The starting design was an antibody Fv directed at a Cupin 2 conserved barrel domain protein. All structures and changes in binding described here were predicted by computation, and none was measured.

Target sequence: MFYKGEDEGYRQPLAGISQKTLVYGKESLLTEFRLSRGSHLPQHSHPQEQTGYMVSGRMLLSIGSEEFEAERGDSWCIPGGVEHGALILEDSVAVEIFSPIRTDYIP

Starting design: VH: EVQLVQSGAEVKKPGSSVKVSCKASGYTFTGHGMHWVRQAPGQGLEWIGEILIGFNYVKYNQKFKDRATLTVDKSTSTAYMELSSLRSEDTAVYYCARDEGDIGEYYIAVWGQGTLVTVSS VL: DIQMTQSPSSVSASVGDRVTITCKASQSINEFLAWYQQKPGKSPKLLIYKASTLYSGVPSRFSDSGSGTDFTLTISSLQPEDFATYFCQQLGEPPYTFGGGTKVEIK

Computed backbone of the complex, before any changes:
Amino acid sequence: MFYKGEDEGYRQPLAGISQKTLVYGKESLLTEFRLSRGSHLPQHSHPQEQTGYMVSGRMLLSIGSEEFEAERGDSWCIPGGVEHGALILEDSVAVEIFSPIRTDYIP
Amino acid sequence: EVQLVQSGAEVKKPGSSVKVSCKASGYTFTGHGMHWVRQAPGQGLEWIGEILIGFNYVKYNQKFKDRATLTVDKSTSTAYMELSSLRSEDTAVYYCARDEGDIGEYYIAVWGQGTLVTVSS
Amino acid sequence: DIQMTQSPSSVSASVGDRVTITCKASQSINEFLAWYQQKPGKSPKLLIYKASTLYSGVPSRFSDSGSGTDFTLTISSLQPEDFATYFCQQLGEPPYTFGGGTKVEIK
């Protein structure tokens, strides 16, 4: 399936964090996050593996016991079950893929 | 079991400072933010600020930014709130509280027992 | 700063009564509202977060309706242990302000 980019259909699961599932299949789900400066996500985990790419902006990303500064062009993989969190340093856009699908992200 | 245990009550004179401690146990200390909230006697709750411990980043209520300092000691899993230039209106119970959550599930459910700070001349 | 106006400041009620408490935000906080119960000499206890989600272990007689600026906590059938003070808190943007509180007293 092919979907055009649109500014509608975003939800705000956390203050300062907007999220839209762009597309999904049987094995993977692609989502986009629009992230406001100053927002943060406490450390948490989920069974799905999560890979991401920084489209624009800047954030601190914690993965397990390590911390990384992510900027435009950077990518990451968070294995299933690994604690992770984020602090948004500048207004940012990131895309992330979850496998297996996060069913709570299916619109 | 997640617990937050605060230091004991304090009596202070106007113009002095107080430093309240909050010892955390039962979870990964650096993985969560720590909020500080106060409650004057018979009154409502007032948010002072939050320290994002793993990121060493502090958000202050602008009302307190010149007098409050939020810090941690990671080796003892202890958070601190220091309030300087105390006045009688700073008499309150001071609470620490831990945030928790996932995308869509952010909340503040674990609170310390509170520390009474009395400021009197 | 976002002001939270909570009403009433107190209510006298009997066991079995339906009690409603309102919070109004000075600007939209979407659904980023929490409700707390506080008994004398105790720290606040979380009842509801994200406007409508019941915290683990909280009885189903507690519920919330609303979004944006107007929120209502309902206790459908007041129990003896529900005599306490109730606060709302907005978590949309710092400073994370509280309502002034509502004391629920035995009639």

Binder residues are marked heavy or light and numbered sequentially along each chain, not by an antibody scheme. Heavy E50, K59 and D99 hydrogen-bonded to target H40, with heavy L52 packed against it. Heavy F55 and Y57 covered the strand surface around target L87. In CDR-H3, heavy D102 reached target H44 and R102, while light F32 lay along the target loop from Q12 to A15. Each design was compared with the best so far, called the parent.

## Heavy H32→G

Heavy H32, in CDR-H1, only grazed target Q43. The predicted effect of swapping it for glycine was negligible, and the parent was kept. Glycine made no steady contact, and although three hydrogen bonds disappeared elsewhere, the histidine ring seemed to contribute little.

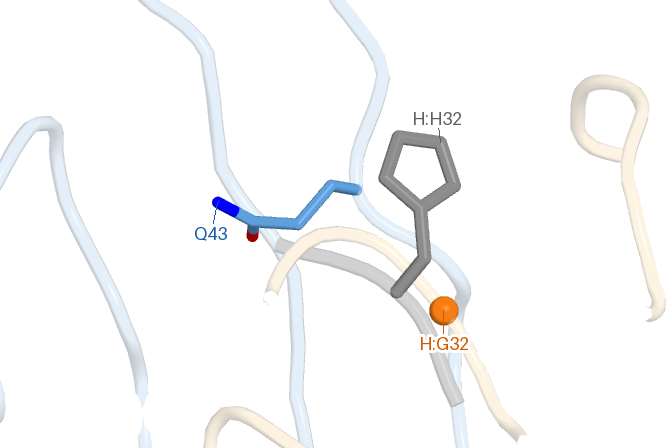
Heavy H32→G near target Q43, with the old side chain gray, the new one orange and target residues blue. Throughout, dashed lines are the polar contacts of just the one model drawn; only those that persist from model to model count as bonds in the text.

## Heavy E50→S

Heavy E50, in CDR-H2, hydrogen-bonded to target H40. The serine design was predicted to fall far short of the parent and was dropped. It could not be placed reliably on the target, so its contacts were unknown. Serine may have been too short to replace glutamate.

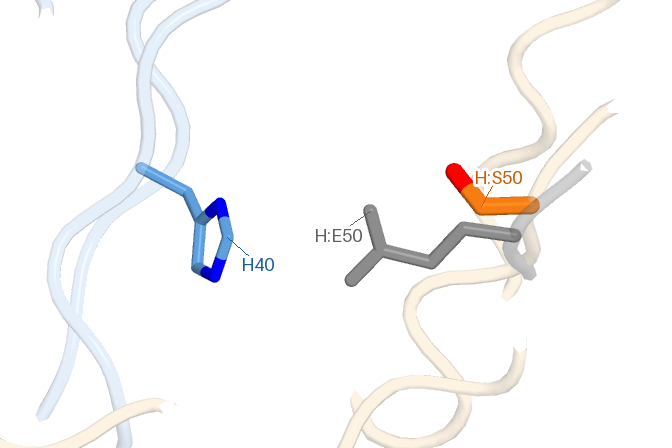
Heavy E50→S with target H40.

## Light L91→Y

Light L91, in CDR-L3, made marginal contact with target A15. The prediction for tyrosine was a large loss in affinity, and the parent stayed. No dependable binding geometry emerged. The larger ring may have crowded neighboring loops, but no contacts were available to confirm this.

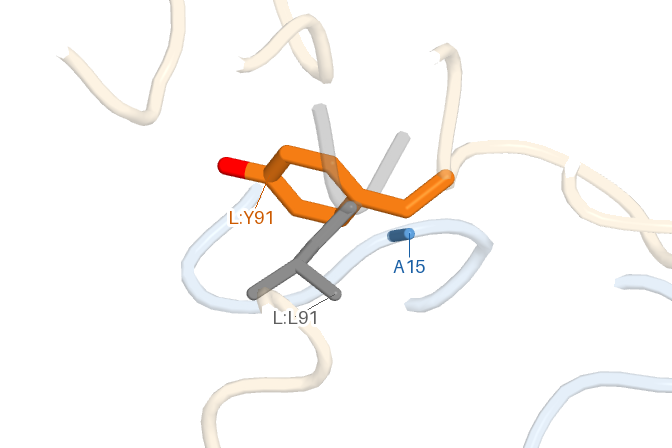
Light L91→Y with target A15.

## Heavy L52→H

Heavy L52, in CDR-H2, rested against target H40. Following the swap to histidine, predicted binding was sharply reduced, so leucine was retained. The arrangement of the complex was uncertain. A polar ring was probably a poor substitute for aliphatic packing against the target histidine.

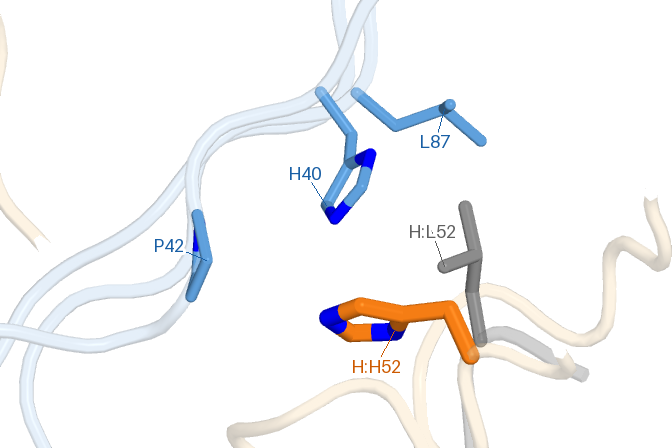
Heavy L52→H with target H40, P42 and L87.

## Heavy G104→E

Heavy G104, in CDR-H3, shared a backbone hydrogen bond with target P13. The glutamate design was predicted to bind far more strongly and became the parent.

The new carboxylate formed a salt bridge with target R11 in place of the backbone bond. This pairing apparently outweighed both the nearby negative charge of target D104 and the loss of hydrogen bonds from heavy G31 to target Q43 and from heavy E50 and D99 to target H40.

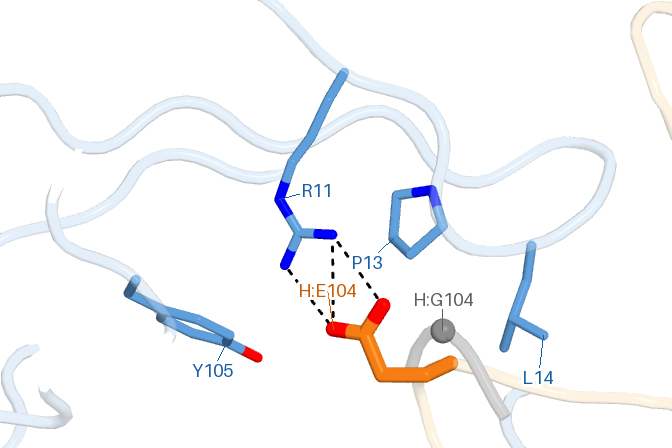
Heavy G104→E with target R11, P13, L14 and Y105.

## Heavy G101→W

Heavy G101, in CDR-H3, brushed target P42 and Q43. The computed effect of tryptophan on binding was strongly unfavorable, and the swap was discarded.

Tryptophan packed against target H40 and P42 and hydrogen-bonded to the backbone of the former. However, heavy F55 lost contact with target E67, and heavy I103 with target L41. Accommodating the bulky ring probably disturbed the surrounding fit.

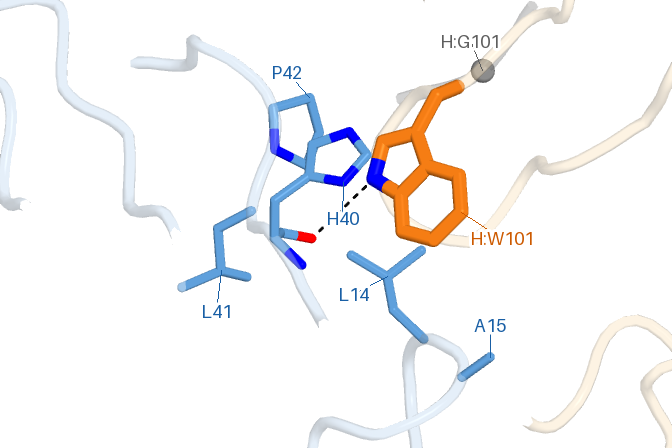
Heavy G101→W with target L14, A15, H40, L41 and P42, the old binder laid onto the new pose.

## Heavy I103→D

Heavy I103, in CDR-H3, made a hydrophobic contact with target L41. The aspartate design outperformed the parent in predicted binding and replaced it, carrying heavy E104 forward.

Aspartate lay against target H44 and formed a salt bridge with target R102, while light N30 lost its hydrogen bond to target Q12. Two adjacent binder acids now each met a target arginine, suggesting that charge pairing was worth more here than hydrophobic contact.

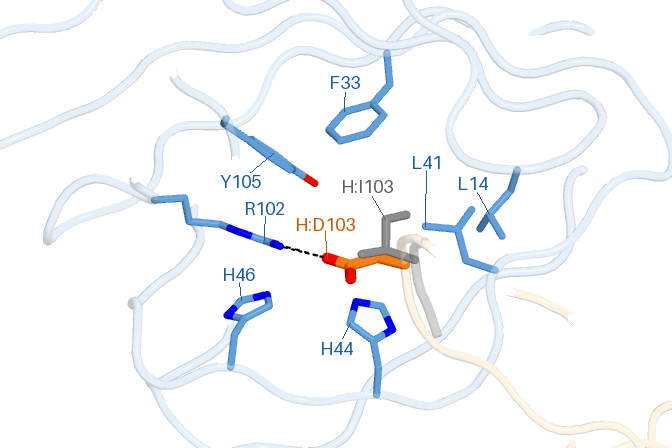
Heavy I103→D with target residues including L41, H44, H46 and R102.

## Heavy G101→V

Heavy G101 still only skimmed target P42 and Q43. For valine, the prediction pointed to a loss in affinity, and glycine was kept.

Valine packed against target L14, P42 and H44, and some contacts formed elsewhere, but heavy D103 lost both its packing and its salt bridge to target R102. Together with the tryptophan result, this suggested that the loop depended on glycine's small size or backbone freedom.

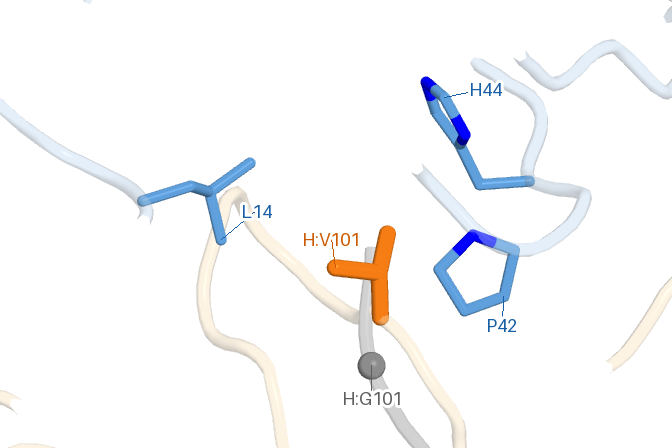
Heavy G101→V with target L14, P42 and H44.

## Light T53→I

Light T53, in CDR-L2, had no persistent contact with the target. After the swap to isoleucine, predicted binding was essentially unaltered, and the parent stood. Isoleucine did not engage the target either, which likely explained the result.

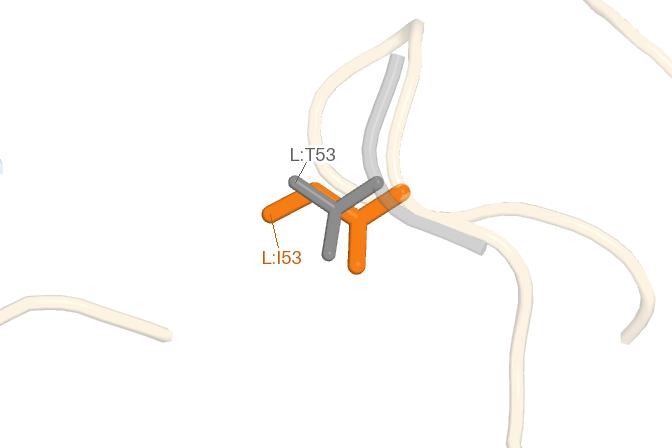
Light T53→I, with no target residue close enough to be drawn.

## Heavy Y57→E

Heavy Y57, in CDR-H2, leaned on target L87. The glutamate design was predicted to bind about as strongly as the parent and was not adopted.

Glutamate preserved that contact, presumably through its methylene groups, so the aromatic ring appeared dispensable. Light N30 regained its hydrogen bond to target Q12, while heavy K59 lost its bond to target H40.

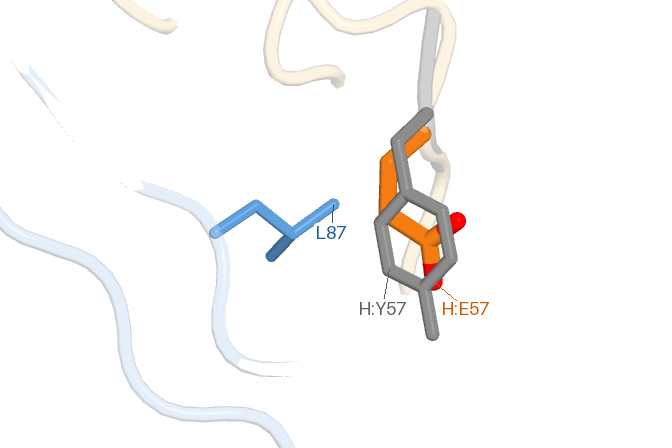
Heavy Y57→E with target L87.

## Heavy D103→F

Heavy D103 contacted target H44 and paired with target R102. The modelled effect of phenylalanine on binding was unfavorable, so aspartate remained.

The ring touched target P13, Q19, F33, L41 and Y105, and light N30 recovered its bond to target Q12. Even this broad packing apparently did not repay the lost salt bridge, consistent with the earlier preference for aspartate over isoleucine.

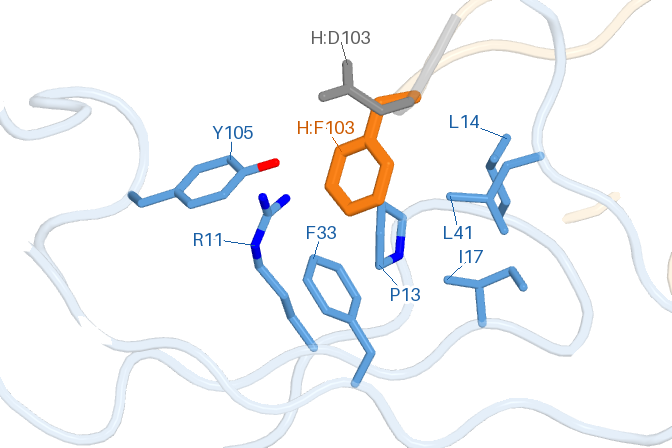
Heavy D103→F with target residues including P13, F33, L41 and Y105.

## Heavy E50→R

In this parent, heavy E50 made only glancing contact with target H40. The arginine design performed much like the parent in the prediction and was not carried forward.

Arginine was equally peripheral to target H40, and heavy K59 lost its hydrogen bonds to that residue and to the backbone of target G38. Neither those bonds nor a negative charge at heavy position 50 seemed essential.

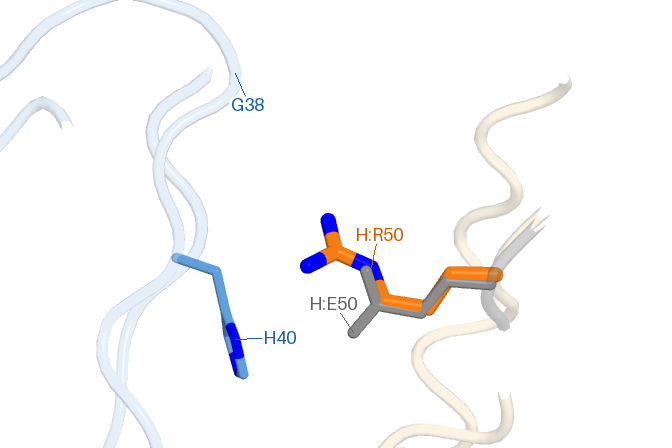
Heavy E50→R with target G38 and H40.

## Heavy E50→I

Heavy E50, still at the edge of target H40, was swapped for isoleucine. The expected result was a loss in affinity, and the parent was kept.

Isoleucine had no stable target contact, although heavy D99 and Y106 gained hydrogen bonds to target H40. The contacts did not explain the loss. Given the serine and arginine results, the position may favor a long, charged side chain of either sign.

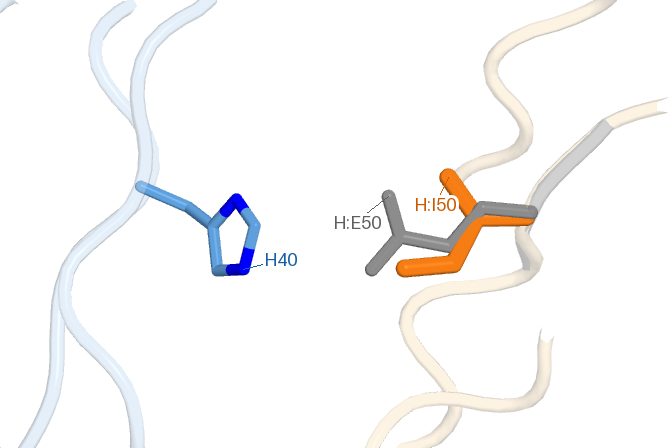
Heavy E50→I with target H40.

## Light G92→R

Light G92, in CDR-L3, scarcely reached target A15. Following the swap to arginine, computed binding was about the same, and glycine stayed. Arginine brushed target Q12, A15 and G16 but formed no salt bridge, which probably left it little to add.

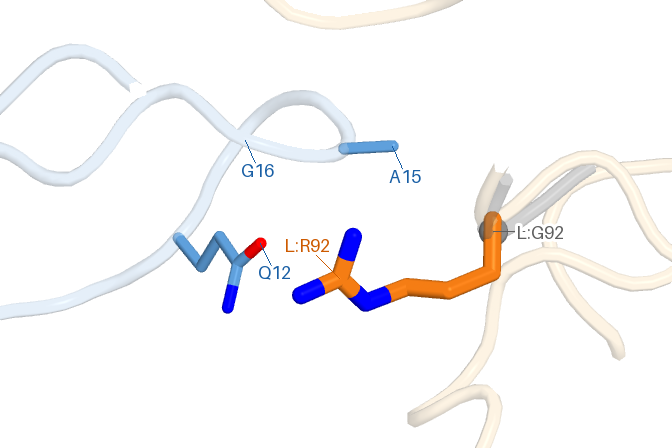
Light G92→R with target Q12, A15 and G16.

## Heavy D99→S

Heavy D99, in CDR-H3, retained only slight contact with target H40. The serine design was expected to bind about as strongly as the parent, which was retained. Serine made no lasting contact, suggesting that the aspartate contributed little in this parent.

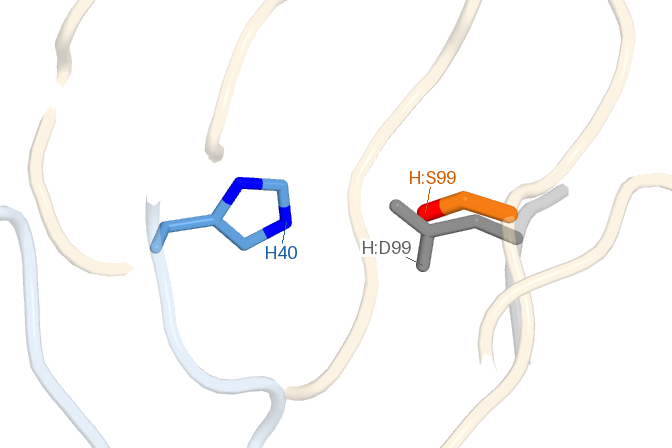
Heavy D99→S with target H40.

## The best design and what the predictions favor

The best design carried heavy G104→E and heavy I103→D. It had a confidently modelled interface and was predicted to bind far better than the start.

Final design: VH: EVQLVQSGAEVKKPGSSVKVSCKASGYTFTGHGMHWVRQAPGQGLEWIGEILIGFNYVKYNQKFKDRATLTVDKSTSTAYMELSSLRSEDTAVYYCARDEGDDEEYYIAVWGQGTLVTVSS VL: DIQMTQSPSSVSASVGDRVTITCKASQSINEFLAWYQQKPGKSPKLLIYKASTLYSGVPSRFSDSGSGTDFTLTISSLQPEDFATYFCQQLGEPPYTFGGGTKVEIK

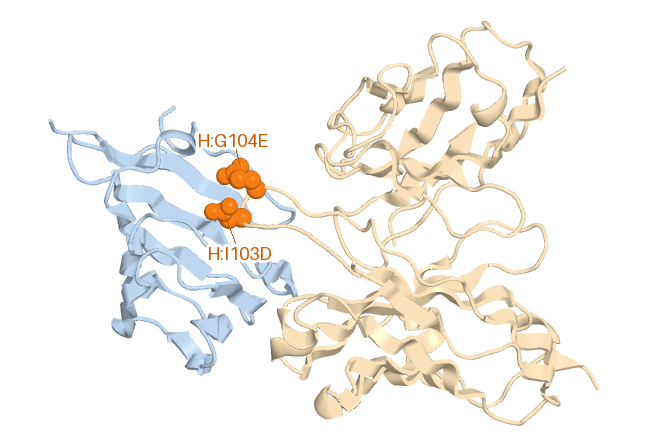
The whole final complex, with the target pale blue, the binder pale orange and the side chains that differ from the start as orange spheres.

The predictions favored acidic side chains at heavy positions 103 and 104, facing target R102 and R11 respectively. They also favored glycine at heavy 101, leucine at heavy 52 against target H40, and a long, charged residue at heavy 50. Heavy F55 near target L87 and light F32 along target Q12 to A15 supplied broad aromatic contacts, although neither was varied.

Swaps at heavy 32, 57 and 99 and light 53 and 92 made little predicted difference. The choices to avoid, on these predictions, were added bulk at heavy 101, tyrosine at light 91, histidine at heavy 52, serine or isoleucine at heavy 50, and a hydrophobic residue in place of the acid at heavy 103.